# Editing an antibody against a MAGI3 PDZ domain

The target is a PDZ domain from *Xenopus tropicalis* membrane-associated guanylate kinase, WW and PDZ domain-containing protein 3 (MAGI3).

Target sequence: TIPLLKGPKGFGFAIADSPMGQKVKMILDSQWCPGLQKGDVIKEICHQNVQNLTHIQVVEVLKQFPVGAEVPLLILR

Starting antibody Fv: VH: QVQLQESGPGLVKPSQTLSLTCSFSGFSLSTPGMVIGWIRQPSGKGLEWLAHIYWDDEKYYNPSLKSRLTISKDTSKNQVSLKITSVTAADTAVYFCARSENLSLTFDSWGQGTLVTVSS VL: DIQMTQSTSSLSASVGDRVTITCRASQSSDDAVNWYQQKPGKAVKLLIYWDDLLHSGVPSRFSGSGSGTDYTLTISSLQQEDFATYFCQQGSYKSATFGQGTKLEIK

Predicted complex (target, then binder):
Amino acid sequence: TIPLLKGPKGFGFAIADSPMGQKVKMILDSQWCPGLQKGDVIKEICHQNVQNLTHIQVVEVLKQFPVGAEVPLLILR
Amino acid sequence: QVQLQESGPGLVKPSQTLSLTCSFSGFSLSTPGMVIGWIRQPSGKGLEWLAHIYWDDEKYYNPSLKSRLTISKDTSKNQVSLKITSVTAADTAVYFCARSENLSLTFDSWGQGTLVTVSS
Amino acid sequence: DIQMTQSTSSLSASVGDRVTITCRASQSSDDAVNWYQQKPGKAVKLLIYWDDLLHSGVPSRFSGSGSGTDYTLTISSLQQEDFATYFCQQGSYKSATFGQGTKLEIK
């Protein structure tokens, strides 16, 4: 589980589609996503499984959080 | 539809300041996530990133050149400028501007480049 | 600071060949690696971004792969128009670093 914190420009990582869900393609700013690594696959956001959501849907879920929000992220490594 | 074009002086004397302008169309630098960067290429050599500027005016410079570089934007004119002070022959190169749509530097559209020669 | 090394400066191959161009990062990072094509008189073109994603409009014979420090660009069946110089690039929010380039020459 990764404790995300929403910064002024987002959570500090980029994602793209993969067979098992959204895969982290790079880390932009690790202070907002401590412990997240390139290659991690997102399983759950706030305890809700997101593996069957499209890229756009996952991006929209993440956009809804206000700056300063703490968001638990469950990943597959 | 996305287009970028560099303009510059062509010839600059040593110790002077080199001023470059990137004019672009097909997108707005005010759109969140947008970036314009400057890259140069000396004749027969590789590409060297110089600086980039984000839509929110955050700026980053190549550390080896930082003291001599200034990047700025004019969003209303769709222009980004780069100044390089105290030029020497080592600054002779083709200068490119390029765009990225995301916070990573993935330059998906480039200008054709403008040659700048530093010569007395 | 991460340096990107393309150990091969020039490579000769024939139309139809499978060509692999390599790039090595000085250390592993979570930054993205991109690949560009440069031809004389033409704008530089993005081919592959974020390690292995194909940019829109780029022929499917181009592919990227790699992880950690070792990255490759592959052209599965070389075409006459693929004669060019290829650059890898590590990009982050704060900086970019290009490899030295590999010139692909057609025999």

Binder residues carry H: for the heavy chain or L: for the light chain, while target residues have no prefix. Numbering is sequential along each chain. Every structure and binding effect here, however plausible, is computed rather than measured.

The site combines strand residues A14, I15, A16, K25, M26 and I27 with loop residues K9, L28, Q37 and K38. Its lysines form salt bridges with the binder: K9 with H:D56 and H:E58, K25 with L:D52, and K38 with L:D51. The hydrophobic M26, I27 and L28 meet CDR-L1 and CDR-H3. Each step edits the running best, initially the starting design.

## Step 1: H:D56→N + L:D30→Q

The bottom line on H:D56→N + L:D30→Q is much poorer predicted binding. Beforehand, H:D56 in CDR-H2 pairs with K9, while L:D30 in CDR-L1 touches I27 and K38 and hydrogen-bonds to their backbones. Both edits replace a negative charge with a neutral amide. The variant has no reliable pose, and this step alone cannot separate their effects.

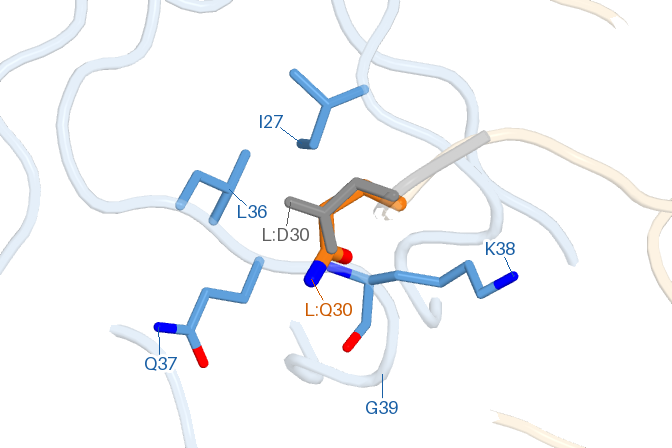
L:D30→Q overlaid on the earlier pose near I27, Q37 and K38, with the old side chain gray, the new one orange and target residues blue. Each close-up shows one of several predicted models, with close polar atoms joined by dashes; the discussion ignores those that don't recur across predictions.

## Step 2: L:A32→L

If you make L:A32→L, predicted binding drops sharply. This CDR-L1 alanine rests against M26, and with leucine the binder cannot be placed confidently. Leucine suits methionine chemically, so the likely trouble is lack of room.

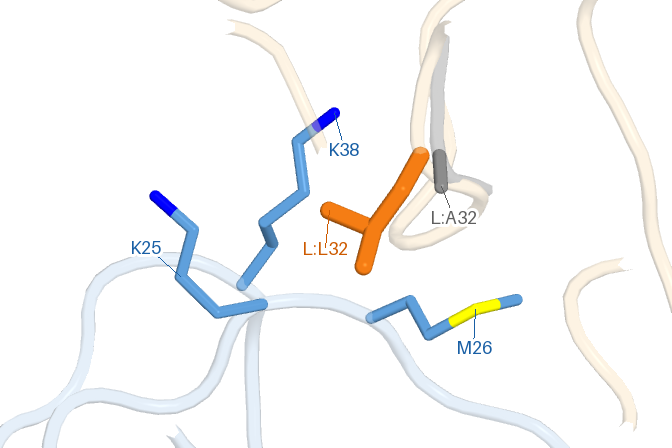
L:A32→L overlaid on the earlier pose, beside K25, M26 and K38.

## Step 3: L:D31→F + L:D51→P

The L:D31→F + L:D51→P variant falls far short of the running best in modelled binding. Both original residues hold K38, L:D31 through its backbone and L:D51 through a salt bridge from CDR-L2. No dependable pose emerges afterward. Proline removes the charge and may distort the loop, though the bulky phenylalanine could also contribute.

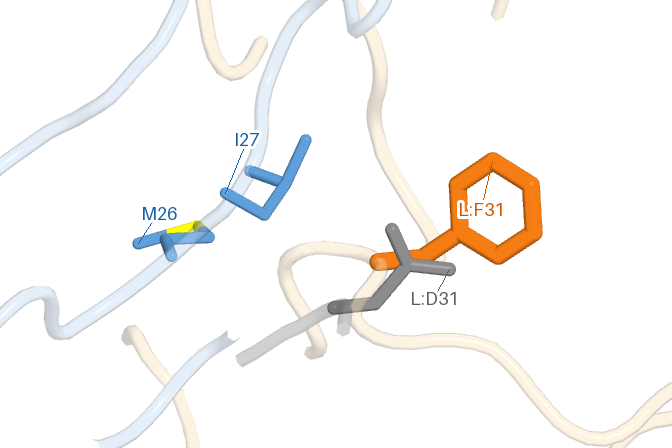
L:D31→F beside M26 and I27.

## Step 4: L:L53→I

L:L53→I leaves predicted affinity about as it is. Leucine in CDR-L2 lies against K25, and isoleucine does the same, suggesting that either branched shape serves. The running best keeps leucine.

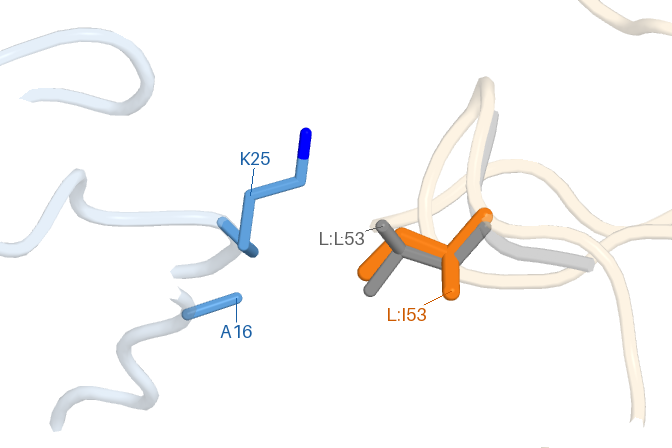
L:L53→I beside A16 and K25.

## Step 5: H:D56→Y

Against the running best, H:D56→Y is predicted to give a far poorer binder. Tyrosine cannot replace aspartate's salt bridge to K9, and the variant's placement is uncertain. Lost charge would explain both this result and the earlier one involving asparagine.

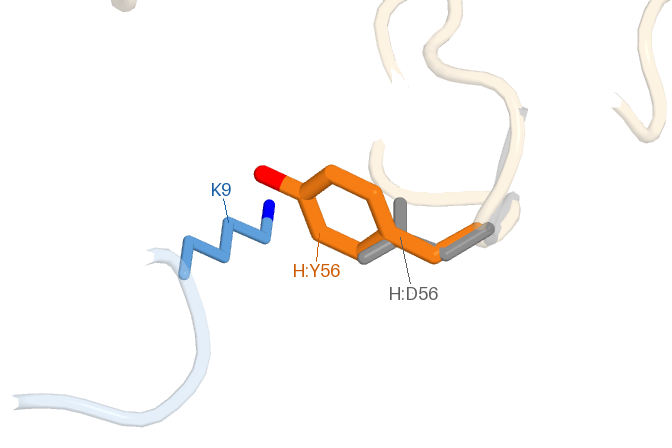
H:D56→Y overlaid on the earlier pose, beside K9.

## Step 6: H:W55→Y + L:D30→L

For H:W55→Y + L:D30→L, the verdict is much weaker computed binding. H:W55 in CDR-H2 originally leans on K9, and L:D30 sits against I27 and K38. The edits shrink an aromatic surface and remove a polar side chain. Either might matter, and there is no trustworthy pose to consult.

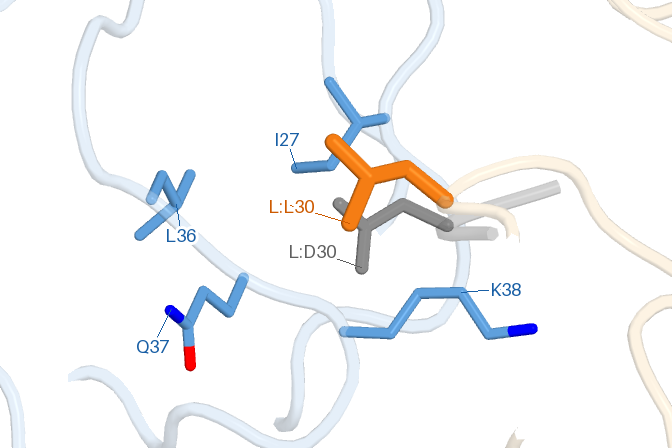
L:D30→L among I27, L36, Q37 and K38.

## Step 7: L:D31→E

Make L:D31→E, and predicted binding stays roughly put. The hydrogen bond to K38 survives, as expected for one made by the binder's backbone. Elsewhere, H:Y54 gains contact with K9 and L:W50 with M26, while L:Y93 loses its hydrogen bond to K9. These shifts may offset one another, and the edit is not kept.

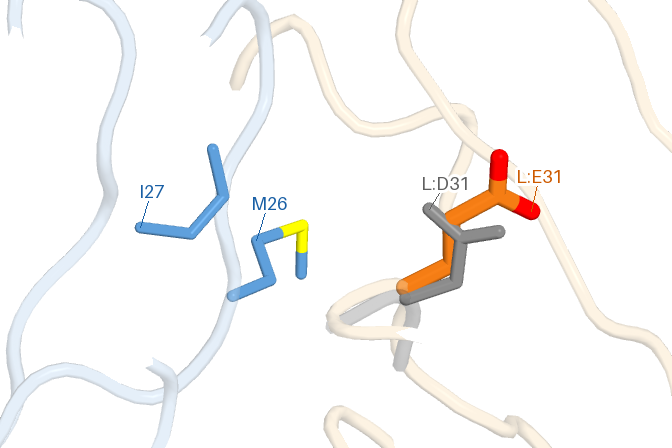
L:D31→E beside M26 and I27.

## Step 8: L:A32→W

The L:A32→W variant greatly underperforms the running best in predicted binding. Alanine's contact with M26 gives way to an unresolved pose. Tryptophan and leucine both add bulk, strengthening the inference that this spot is tight.

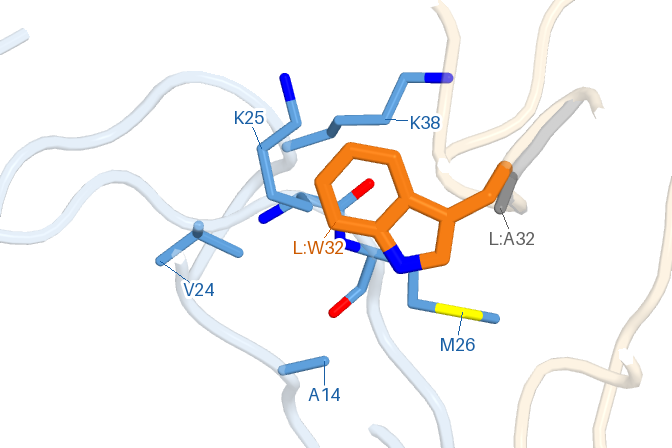
L:A32→W overlaid on the earlier pose, near A14, K25, M26 and K38.

## Step 9: L:D30→W + L:W50→D

L:D30→W + L:W50→D weakens predicted affinity severely. L:W50 in CDR-L2 normally covers A14 and K25 with a broad ring that aspartate lacks. Meanwhile, tryptophan at L:30 could crowd I27 and K38. The new contacts cannot be established, so neither edit takes the blame alone.

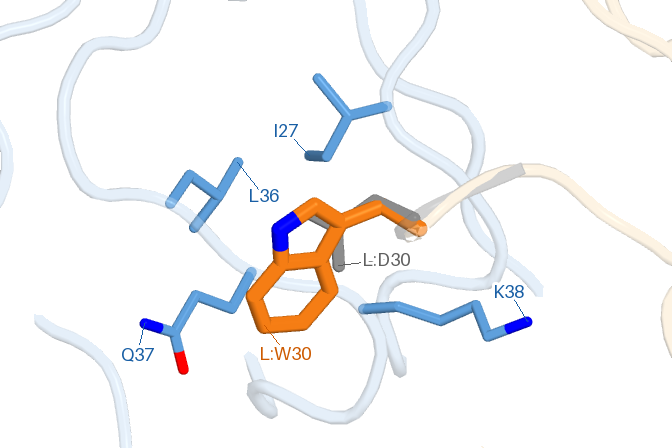
L:D30→W overlaid on the earlier pose, near I27, Q37 and K38.

## Step 10: H:S104→D

Compared with the running best, H:S104→D is expected to leave binding essentially unchanged. This CDR-H3 serine only grazes M26 and L28, whereas aspartate settles against M26. A charged group may gain little from a nonpolar neighbor. Serine stays.

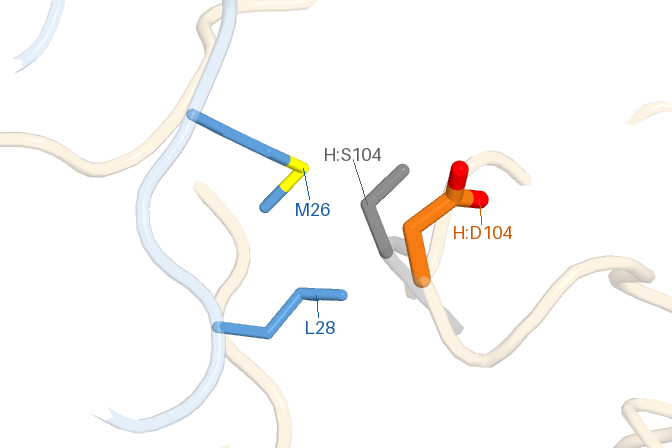
H:S104→D beside M26 and L28.

## Step 11: H:L103→I + L:D30→S

The upshot of H:L103→I + L:D30→S is poorer predicted binding. H:L103 in CDR-H3 contacts the target's L28, and isoleucine's different branching may fit less well. Serine at L:30 may offer too little surface to I27 and K38. With paired edits and no reliable pose, both explanations remain tentative.

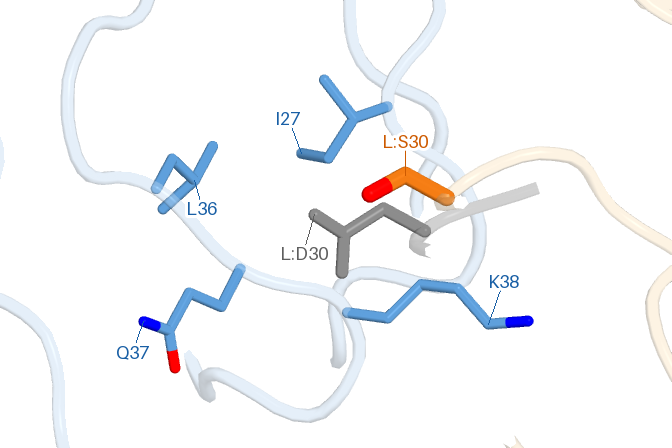
L:D30→S among I27, L36, Q37 and K38.

## Step 12: L:D30→Q

If you make L:D30→Q alone, predicted binding goes up. Glutamine preserves the backbone-to-backbone hydrogen bond with I27 and the hydrogen bond to K38's backbone. Its packing partners become I27 and Q37 instead of I27 and K38, perhaps because the longer polar side chain reaches farther.

This becomes the running best. It also points to H:D56→N as the likely source of the loss in step 1.

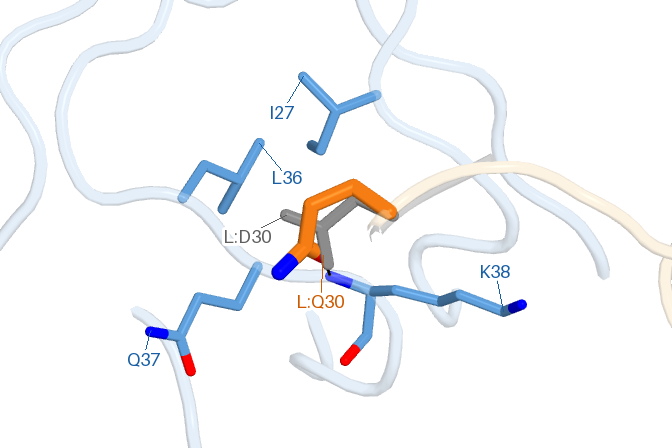
L:D30→Q among I27, L36, Q37 and K38.

## Step 13: L:D52→Q

The L:D52→Q variant trails the running best by a wide margin in modelled binding. This CDR-L2 aspartate forms a salt bridge with K25, and its replacement yields no convincing pose. Glutamine can hydrogen-bond but lacks the negative charge that K25 appears to need.

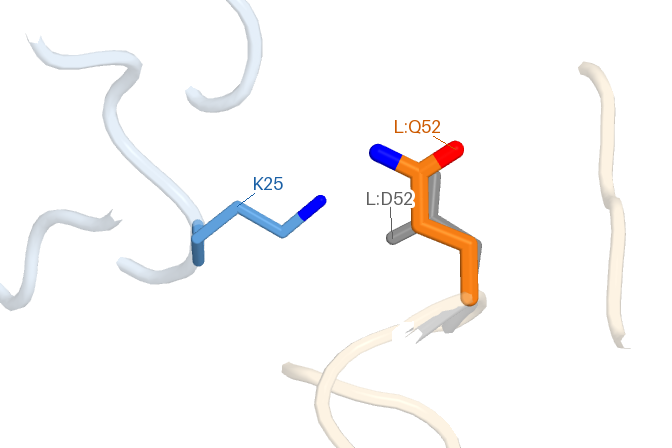
L:D52→Q overlaid on the earlier pose, beside K25.

## Step 14: H:D56→K + L:G91→Y

H:D56→K + L:G91→Y greatly reduces predicted affinity. Lysine puts a positive charge where aspartate pairs with K9, inviting repulsion. In CDR-L3, a large ring replaces a glycine that just brushes M26. The binder's position is now unclear, and although the result fits the other H:D56 variants, tyrosine may add to the damage.

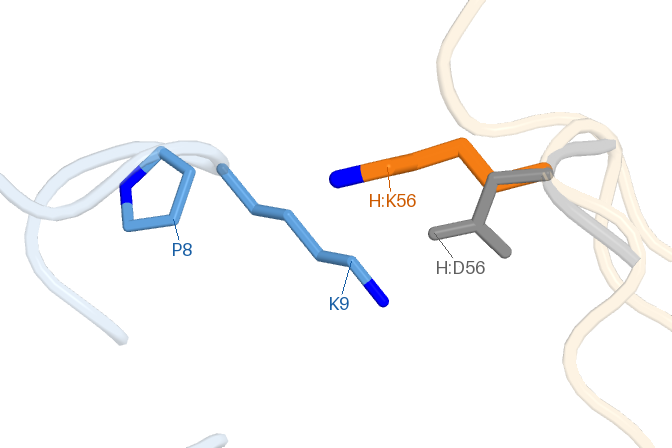
H:D56→K overlaid on the earlier pose, beside P8 and K9.

## Step 15: L:D31→A + L:S92→G

Against the running best, L:D31→A + L:S92→G is predicted to make a better binder. Alanine retains the backbone hydrogen bond to K38. In CDR-L3, serine's faint contact with M26 becomes glycine's faint contact with L28, and elsewhere L:W50 gains packing against M26.

Smaller side chains may let the loops settle more comfortably. However, that L:W50 contact also appears in step 7 without a gain, so the contacts do not fully explain the result. Both edits carry forward, with neither credited separately.

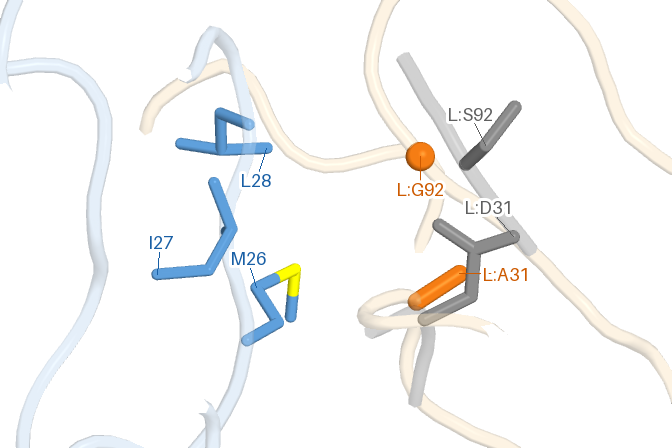
L:D31→A + L:S92→G beside M26, I27 and L28.

## Step 16: L:D52→T

The bottom line on L:D52→T is much poorer predicted binding. Threonine cannot supply the salt bridge to K25, and the complex has no dependable pose. A short neutral residue fares like the longer glutamine, suggesting that charge is what is missing.

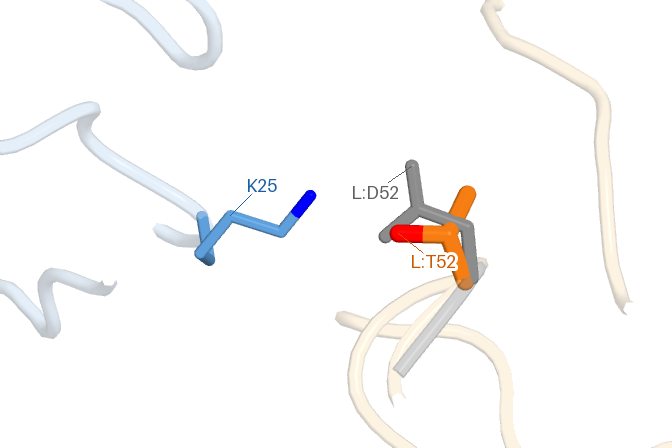
L:D52→T overlaid on the earlier pose, beside K25.

## The resulting design

The overall best carries L:D30→Q + L:D31→A + L:S92→G. It is predicted to bind far better than the start, with moderate confidence in its modelled interface.

Final sequence: VH: QVQLQESGPGLVKPSQTLSLTCSFSGFSLSTPGMVIGWIRQPSGKGLEWLAHIYWDDEKYYNPSLKSRLTISKDTSKNQVSLKITSVTAADTAVYFCARSENLSLTFDSWGQGTLVTVSS VL: DIQMTQSTSSLSASVGDRVTITCRASQSSQAAVNWYQQKPGKAVKLLIYWDDLLHSGVPSRFSGSGSGTDYTLTISSLQQEDFATYFCQQGGYKSATFGQGTKLEIK

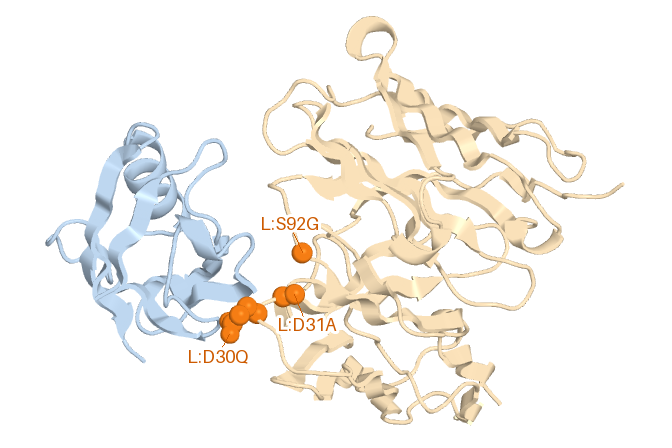
The whole final complex, with the target pale blue, the binder pale orange and side chains that differ from the start as orange spheres.

## What this target wants

The predictions favor acidic partners for the target's lysines. The evidence is clearest for H:D56 opposite K9 and L:D52 opposite K25, where single neutral replacements are very costly. H:E58 and L:D51 also form salt bridges, though neither is tested alone.

Around these charges, the models retain aromatic and aliphatic packing: H:W55 and L:Y93 against K9, L:W50 across A14, K25 and M26, and H:L103 against L28. Leucine and isoleucine serve about equally at L:53.

Along M26, I27 and L28, the predictions favor backbone hydrogen bonding and a close fit. That means glutamine at L:30, a small alanine at L:32, and alanine at L:31 paired with glycine at L:92. Acid is not needed at L:30 or L:31, and adds no clear benefit at H:104. Avoid bulk at L:32, and avoid removing the negative charges that pair directly with the lysines.